# A minibinder for a flavodoxin-like domain

Target, a flavodoxin-like fold domain-containing protein from Pseudomonadota: MKEVLKESDQLIDELIAADIVVIGTPLYNFGMPAALKAWIDQIVRPERTVEFDDSNPIDPYVPMLTDRERHAVVLTARGGVNMAPGEEMAHMNHLEPHLATALAFIGITRIHYIAIEGQGSGWRGIGQVGD

Starting binder, 65 residues: MEEDFDPKFKAIIILFFREEDDTEALDLLKDIIAEASKVGTLKERQEFFEKLKKKAEKSRIKVIN

The two are predicted to dock like this:
């Protein structure tokens, strides 16, 4: 039991010490890769990143990562286009809304998304010069 | 001799790309890491995010606030 939580504690300790979390992820099958979900499951922890306060019975969960301003930068690549909020294909993008909810739940509410869309034969726009 | 940059501003990087998905995203991440390691004040933090937004616009990358 103690060793099962050791990796989670290490990830949480790194996150608590950080001012910026940079997350690089593809959009797979309308959502996040399984490994990103596993990371979320490791960092959302009672009494470490979220606490319970039953004084608000509708929303009793209180984020704990609020001692300073933390930012997330989410770099995504996806094959689809027009998948940002308010765009024609936004309903197909379950990665960014899911990740935003999980991060806000623990107290990280300033999230900056960078997306490369329309990947049919390779990446465009990130690190690429010319074209 | 002390370390020339004492990181007042810590960044962690977590990648979920497969090997085939991307060298070009990794190049942008290297730039982001380099800039993040220089940031120590609230003003510098704000400037960092503004620079990041400008880089995204220049590269036809969407920044979603």
């Amino acid at each position: 039991m103690k060793e099962v939580l050791k990796e989670s504690d290490q990830l949480i300790d790194e996150l608590i010490a950080a001012d910026i979390v940079v997350i690089g992820t593809p959009l797979y099958n309308f959502g996040m890769p399984a490994a990103l979900k596993a990371w979320i499951d490791q960092i959302v922890r009672p009494e470490r990143t979220v606490e319970f306060d039953d004084s608000n019975p509708i929303d009793p969960y209180v984020p704990m990562l609020t001692d300073r301003e933390r930012h997330a930068v989410v770099l995504t690549a996806r094959g689809g286009v027009n998948m940002a909020p308010g765009e024609e294909m936004a309903h197909m993008n379950h990665l960014e809304p899911h990740l935003a909810t999980a991060l806000a739940f623990i107290g990280i509410t300033r999230i900056h998304y960078i997306a490369i869309e329309g990947q049919g034969s390779g990446w465009r726009g990130i690190g690429q010069v010319g074209d | 001799m002390e370390e020339d940059f004492d990181p007042k501003f810590k960044a962690i990087i977590i990648l979920f790309f497969r090997e085939e998905d991307d060298t070009e995203a990794l190049d942008l991440l290297k730039d982001i890491i380099a800039e993040a390691s220089k940031v120590g004040t609230l003003k510098e933090r704000q400037e960092f995010f503004e620079k990041l937004k400008k880089k995204a616009e220049k590269s036809r990358i969407k920044v979603i606030n």

The site is an extended, largely hydrophobic surface built around the target's strands. The binder's first strand pairs backbone to backbone with the target's Ile20–Gly24 stretch, and its second with target Tyr113 and Ala115. Its two helices cover target Ile20, His71, Val73, Leu75, His112 and Ile114. All structures and binding outcomes here come from a prediction model, and none has been measured experimentally.

Each candidate applies swaps to the binder and is compared with the working design, the best one so far.

Candidate 1. F9V with I64Y is predicted to stabilize the complex. Binder Val9 keeps the phenylalanine's contacts with target Asp19 and Ile20. On the second strand, Tyr64 retains the isoleucine's contacts, adds packing against target Pro85, Glu96 and Ala115, and hydrogen-bonds to Arg78 and Glu96. A ring tipped with a hydroxyl suits this mixed surface and probably explains the gain, though the swaps are not tested apart. Both enter the working design.

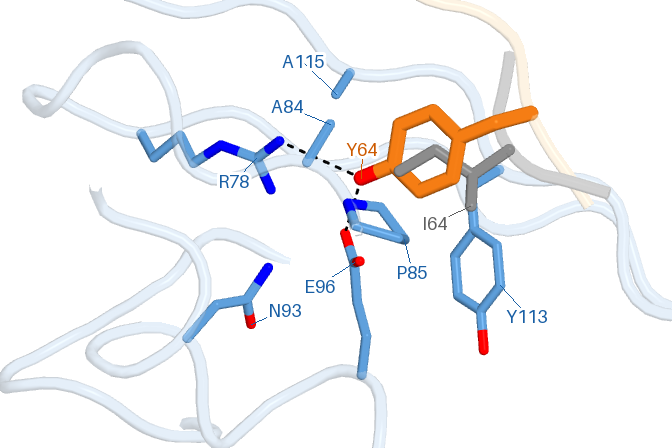
I64Y beside target Arg78, Pro85, Glu96 and Tyr113, with the old side chain gray, the new one orange and target residues blue. Here and below, any dashes link polar atoms that lie close in one sampled model; some don't hold up in repeat predictions, and the text doesn't count them.

Candidate 2. Together, F16L and R45N are predicted to destabilize the complex. In the loop after the binder's first strand, the smaller Leu16 no longer reaches target Ile23 or Trp39. In its second helix, Asn45 gives up the arginine's salt bridge to target Glu69 and its packing on His71. Either loss could be responsible.

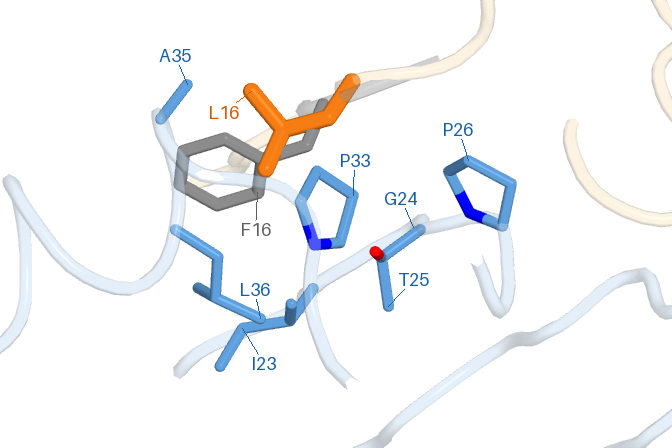
F16L among target Ile23, Thr25, Ala35 and Leu36.

Candidate 3. The pair A11G and Y64N is predicted to destabilize the complex. Binder Gly11 has no side chain to rest on target Ile20, and glycine generally favors strands poorly. Asn64 keeps only the backbone pairing with target Tyr113, losing the ring's packing and its bonds to Arg78 and Glu96. Polarity alone seems a poor substitute for tyrosine's reach.

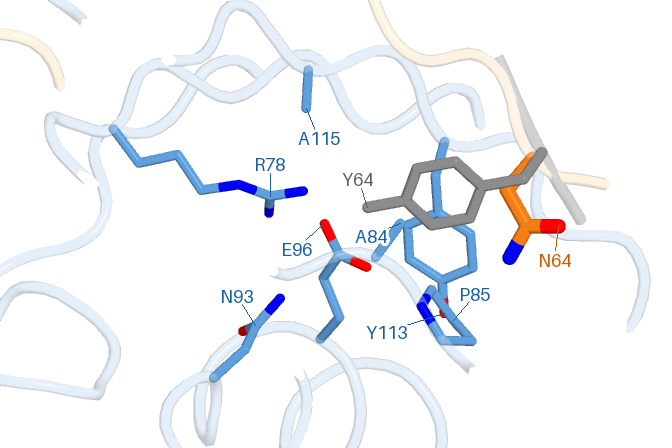
Y64N near target Arg78, Glu96 and Tyr113.

Candidate 4. V63Y alone is predicted to stabilize the complex. The valine, on the binder's second strand, only grazes target Tyr113 and Ile114. Tyrosine packs against target His112 and Ile114 and hydrogen-bonds to the histidine, apparently putting an underused position to work. It joins the working design.

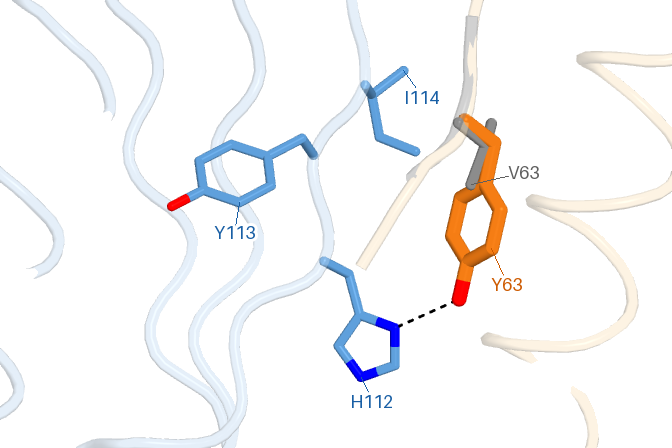
V63Y beside target His112, Tyr113 and Ile114.

Candidate 5. With I14V, predicted stability is essentially unchanged. Valine preserves the first strand's backbone bonds to target Val22 and Gly24 and still touches Trp39, so isoleucine's extra carbon looks dispensable. The working design keeps Ile14.

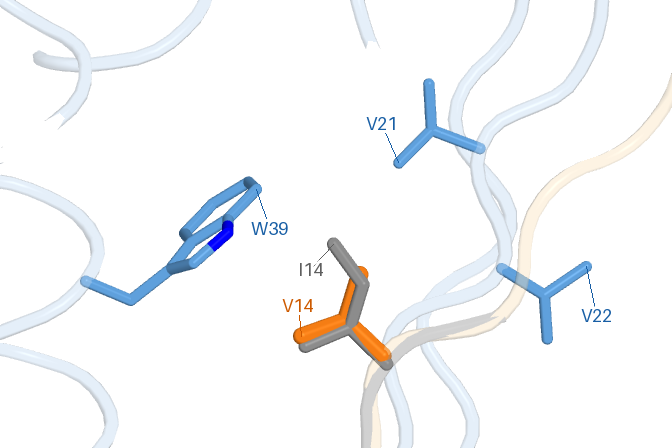
I14V near target Val21, Val22 and Trp39.

Candidate 6. Combining V9H with E20D is predicted to destabilize the complex. Binder His9 touches target Asp19 as valine does, and binder loop position 20 has no lasting contact either way. Elsewhere, binder Ile13 loses target Val22 and the first helix rearranges its packing, but the swapped residues' own contacts do not explain the result.

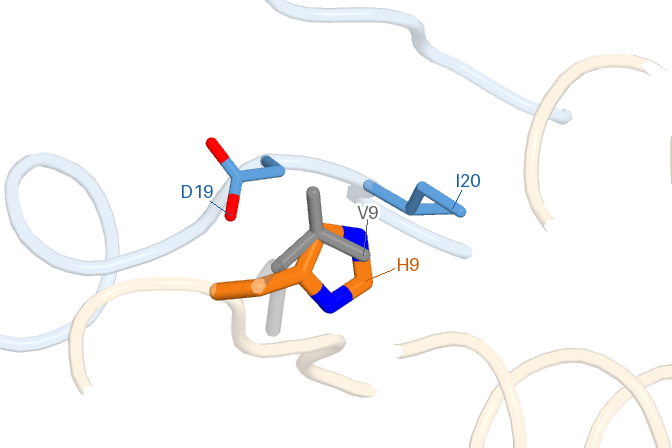
V9H beside target Asp19 and Ile20.

Candidate 7. V9R is predicted to destabilize the complex severely. The valine's packing on target Asp19 disappears, and the arginine lies near target Arg68. Repulsion between the positive charges is a likely contributor, and neighboring binder Lys10 also loses a hydrogen bond to Asp19.

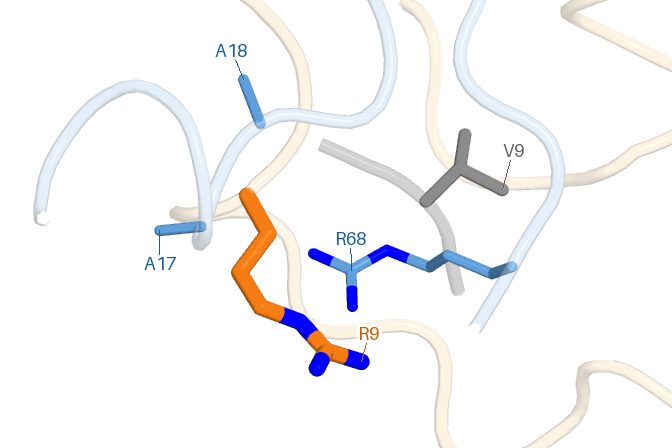
V9R near target Ala17, Ala18 and Arg68, with the old binder overlaid on the new pose.

Candidate 8. I13W and L15F leave predicted stability about where it was. On the binder's first strand, Trp13 rests on target Val22 as isoleucine does, while Phe15 makes fuller contact with Gly24 than leucine. Binder Phe16, however, loses target Ile23, Thr25 and Trp39, so gains and losses may cancel. Neither swap is kept.

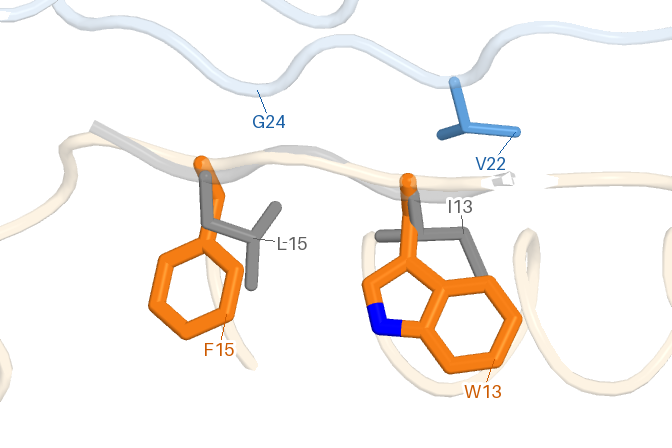
I13W and L15F beside target Val22 and Gly24.

Candidate 9. On its own, F49R is predicted to destabilize the complex greatly. The phenylalanine projects from the binder's second helix onto target His71 and His112, whereas arginine finds no stable partner. A flexible, charged chain seems unable to replace a flat ring here.

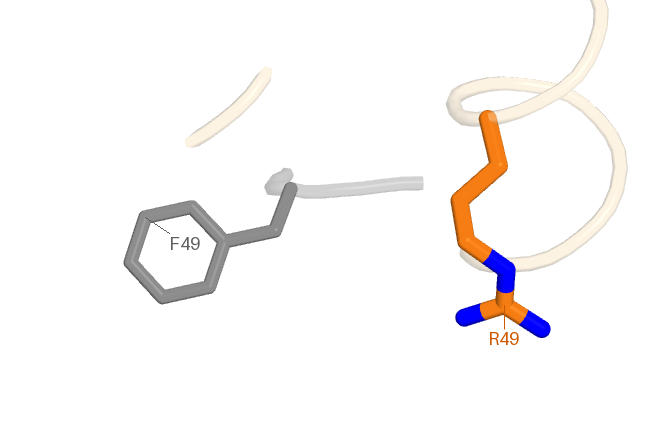
F49R, with the old binder overlaid on the new pose and no target residue near enough to draw.

Candidate 10. R45W plus L52D, both in the second helix, is predicted to destabilize the complex sharply. Binder Trp45 packs on target Ile20, Val22 and Val73 but forfeits the Glu69 salt bridge. Asp52 nearly loses the leucine's contact with target Ile114 and brings a charge to a hydrophobic surface. Both changes may be costly.

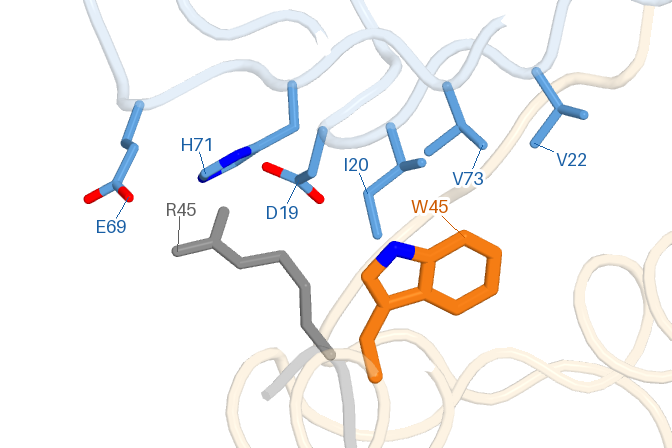
R45W among target Ile20, Val22, Glu69, His71 and Val73.

Candidate 11. Paired, L29V and R45N are predicted to destabilize the complex substantially. Val29, in the binder's first helix, keeps target Leu75 but falls short of Ile116, and valine favors helices less than leucine. Asn45 again lacks the bridge to target Glu69 and only brushes Ile20 and His71. Weaker contact from both helices may explain the size of the loss.

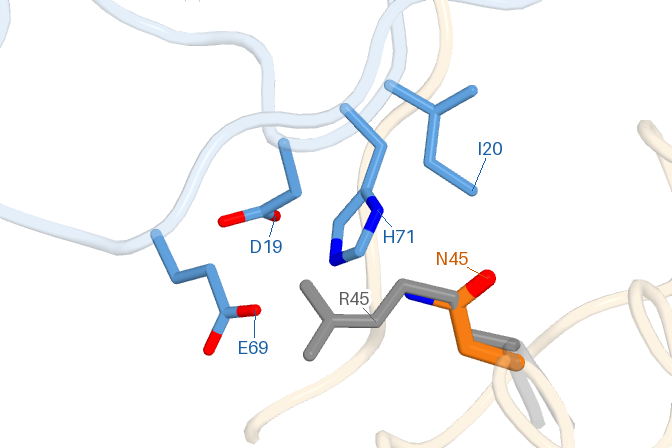
R45N near target Ile20, Glu69 and His71.

Candidate 12. No real change in stability is predicted for K8R with L28M. Binder loop position 8 stays positive and at the fringe of target Asp19, while Met28 in the first helix takes over leucine's packing on Ile116. Both swaps conserve the chemistry, and neither is adopted.

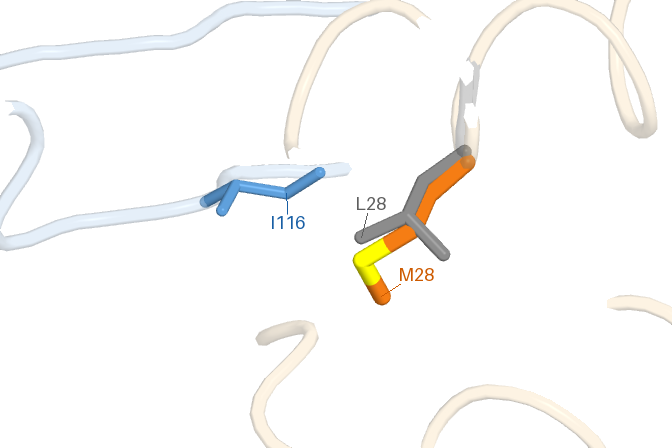
L28M against target Ile116.

Candidate 13. I12V and E19R are jointly predicted to destabilize the complex. Binder Val12 maintains the strand pairing but loses isoleucine's contact with target Leu15, suggesting a less well filled pocket. Binder loop position 19 has no persistent contact before or after, although its charge reversal could also matter.

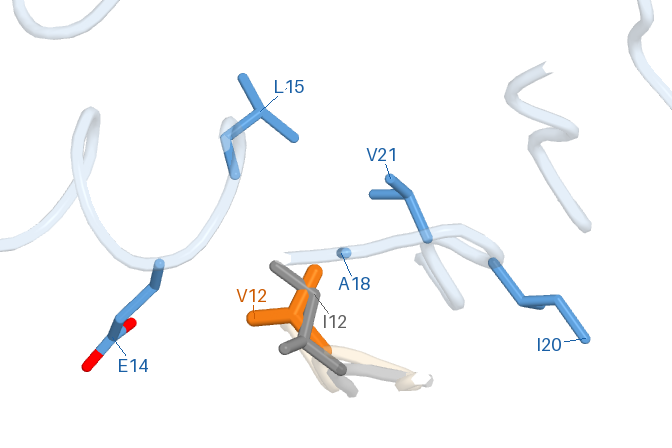
I12V among target Glu14, Leu15, Ala18 and Val21.

Candidate 14. F49K is predicted to destabilize the complex strongly. Like arginine, lysine abandons the ring's packing on target His71 and His112, and binder Arg45 also loses its bridge to target Glu69. Both single swaps point to Phe49 as a binder anchor.

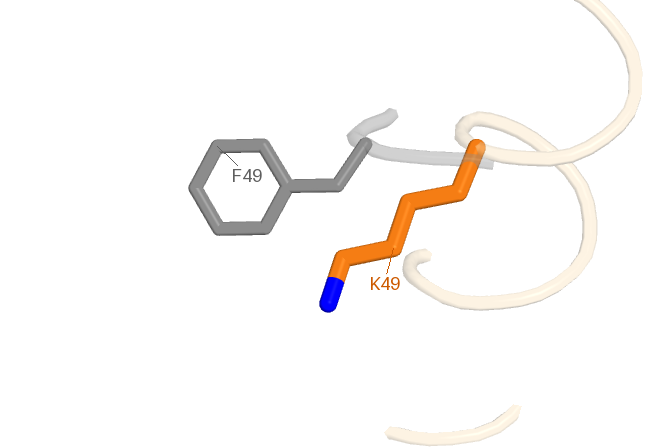
F49K, with the old binder overlaid on the new pose and no target residue within drawing range.

Candidate 15. The combination of A11I and I33T is predicted to destabilize the complex. Binder Ile11 touches target Ile20, as alanine already does. In the first helix, the smaller, polar Thr33 loses isoleucine's contact with target Leu75. That is the more visible cost, though crowding at position 11 cannot be excluded.

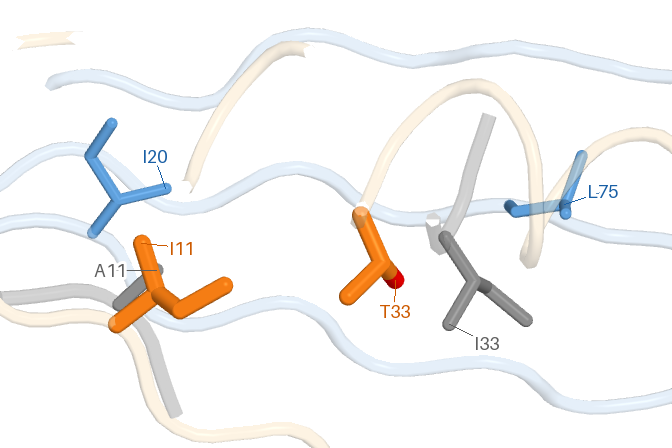
A11I and I33T with target Ile20 and Leu75.

Candidate 16. I14V with E19Q is predicted to make little difference to stability. Binder Val14 again holds target Val22, Gly24 and Trp39. Gln19 stays clear of the target like the glutamate, whose negative charge therefore seems unnecessary. The working design stands.

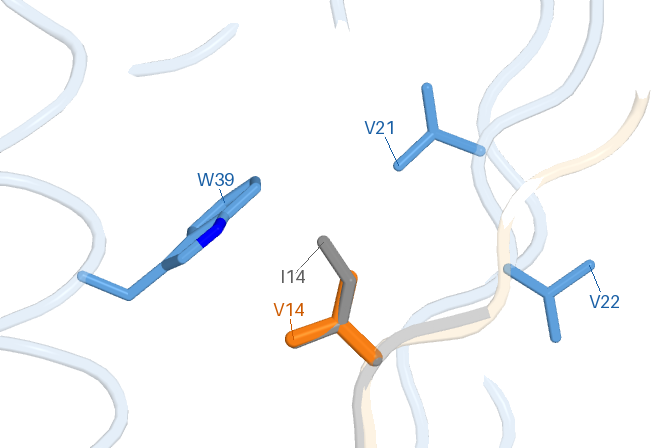
I14V beside target Val21, Val22 and Trp39.

Candidate 17. K10R alongside D21S is predicted to destabilize the complex. At the start of the binder's first strand, Arg10 stays paired with target Ile20 but loses the backbone's bonds to Asp19. Binder Ser21 drops the loop's hydrogen bond to target Tyr28. Fraying of the strand pairing is one possible cause.

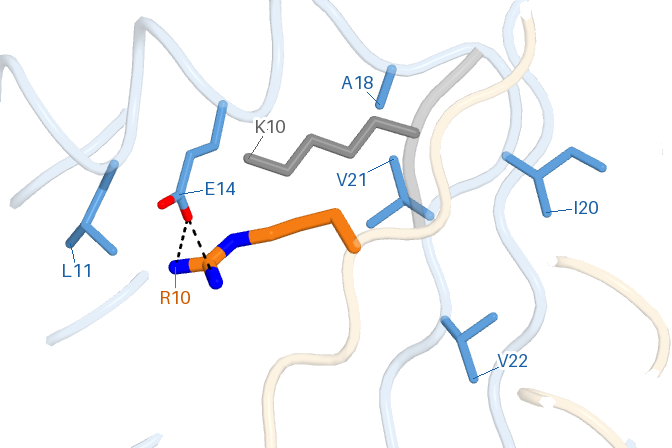
K10R near target Ala18, Ile20 and Val21, with the old binder overlaid on the new pose.

Candidate 18. R18L and R45E together are predicted to destabilize the complex. Binder loop residue 18 moves from target Tyr28 to Gly24, Thr25 and Pro26. Glu45 loses the salt bridge, and its charge now matches that of target Glu69. The pose shifts, with binder Ile13 taking over some of Ile12's contacts, which suggests the strand has slipped.

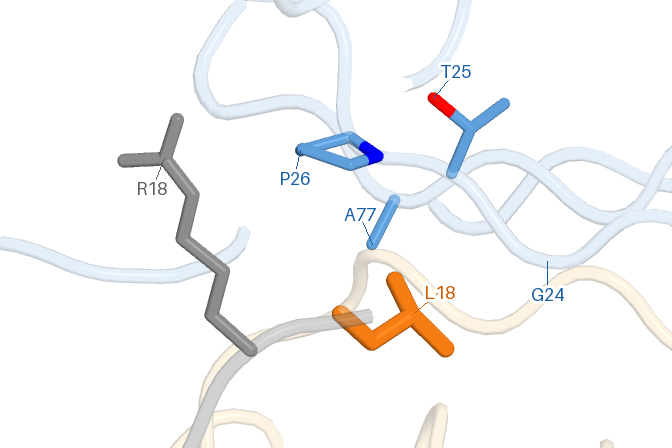
R18L near target Gly24, Thr25 and Pro26, with the old binder overlaid on the new pose.

Candidate 19. F17G with E19P is predicted to stabilize the complex. Binder Gly17 surrenders the ring's packing on target Gly24, Thr25 and Pro26, and Pro19 only skims Ala77, so these contacts do not explain the gain. Glycine may ease a turn while proline stiffens the loop. Binder Glu24 and Leu28 pick up target Ile116 and Leu75, respectively, though other contacts lapse. Both swaps are kept.

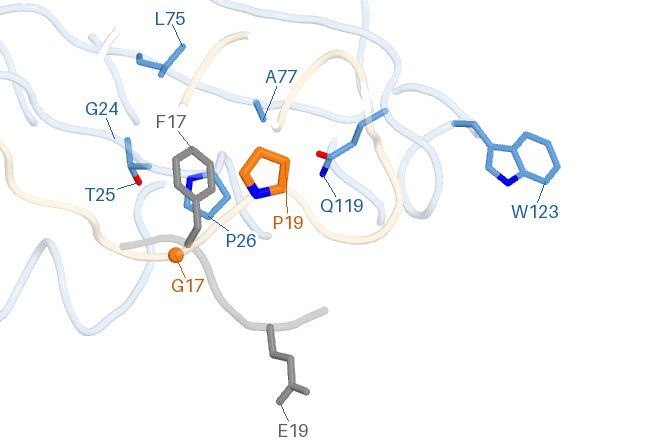
F17G and E19P near target Gly24, Thr25, Pro26 and Ala77.

This is the best design overall, carrying F9V, F17G, E19P, V63Y and I64Y. Its interface is modelled with confidence, and its complex is predicted to be far more stable than the starting one.

Final binder: MEEDFDPKVKAIIILFGRPEDDTEALDLLKDIIAEASKVGTLKERQEFFEKLKKKAEKSRIKYYN

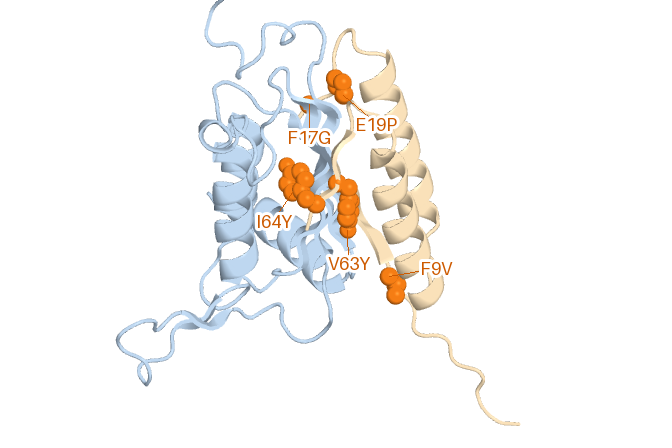
The whole final complex, with the target pale blue, the binder pale orange and side chains that differ from the start as orange spheres.

The predictions favor a binder that pairs with both target strands and covers the surface between them with hydrophobic helix residues. The clearest side-chain preferences, each isolated by single swaps, are Phe49 against target His71 and His112, Tyr63 against His112, and valine over arginine at binder position 9, near target Arg68.

Evidence from paired swaps also favors binder Tyr64 reaching target Arg78 and Glu96, Arg45 bridging to target Glu69, and Ile12 filling the space by target Leu15. It supports keeping binder Phe16, Leu29, Ile33 and Leu52 large and hydrophobic, and using glycine and proline together at 17 and 19. Binder positions 8, 13, 14, 15 and 28 tolerate the replacements tried. The changes to avoid are a positive charge at 9 or 49 and, less certainly, removal of Arg45 or smaller or polar residues where the helices meet target Leu75, Ile114 and Ile116.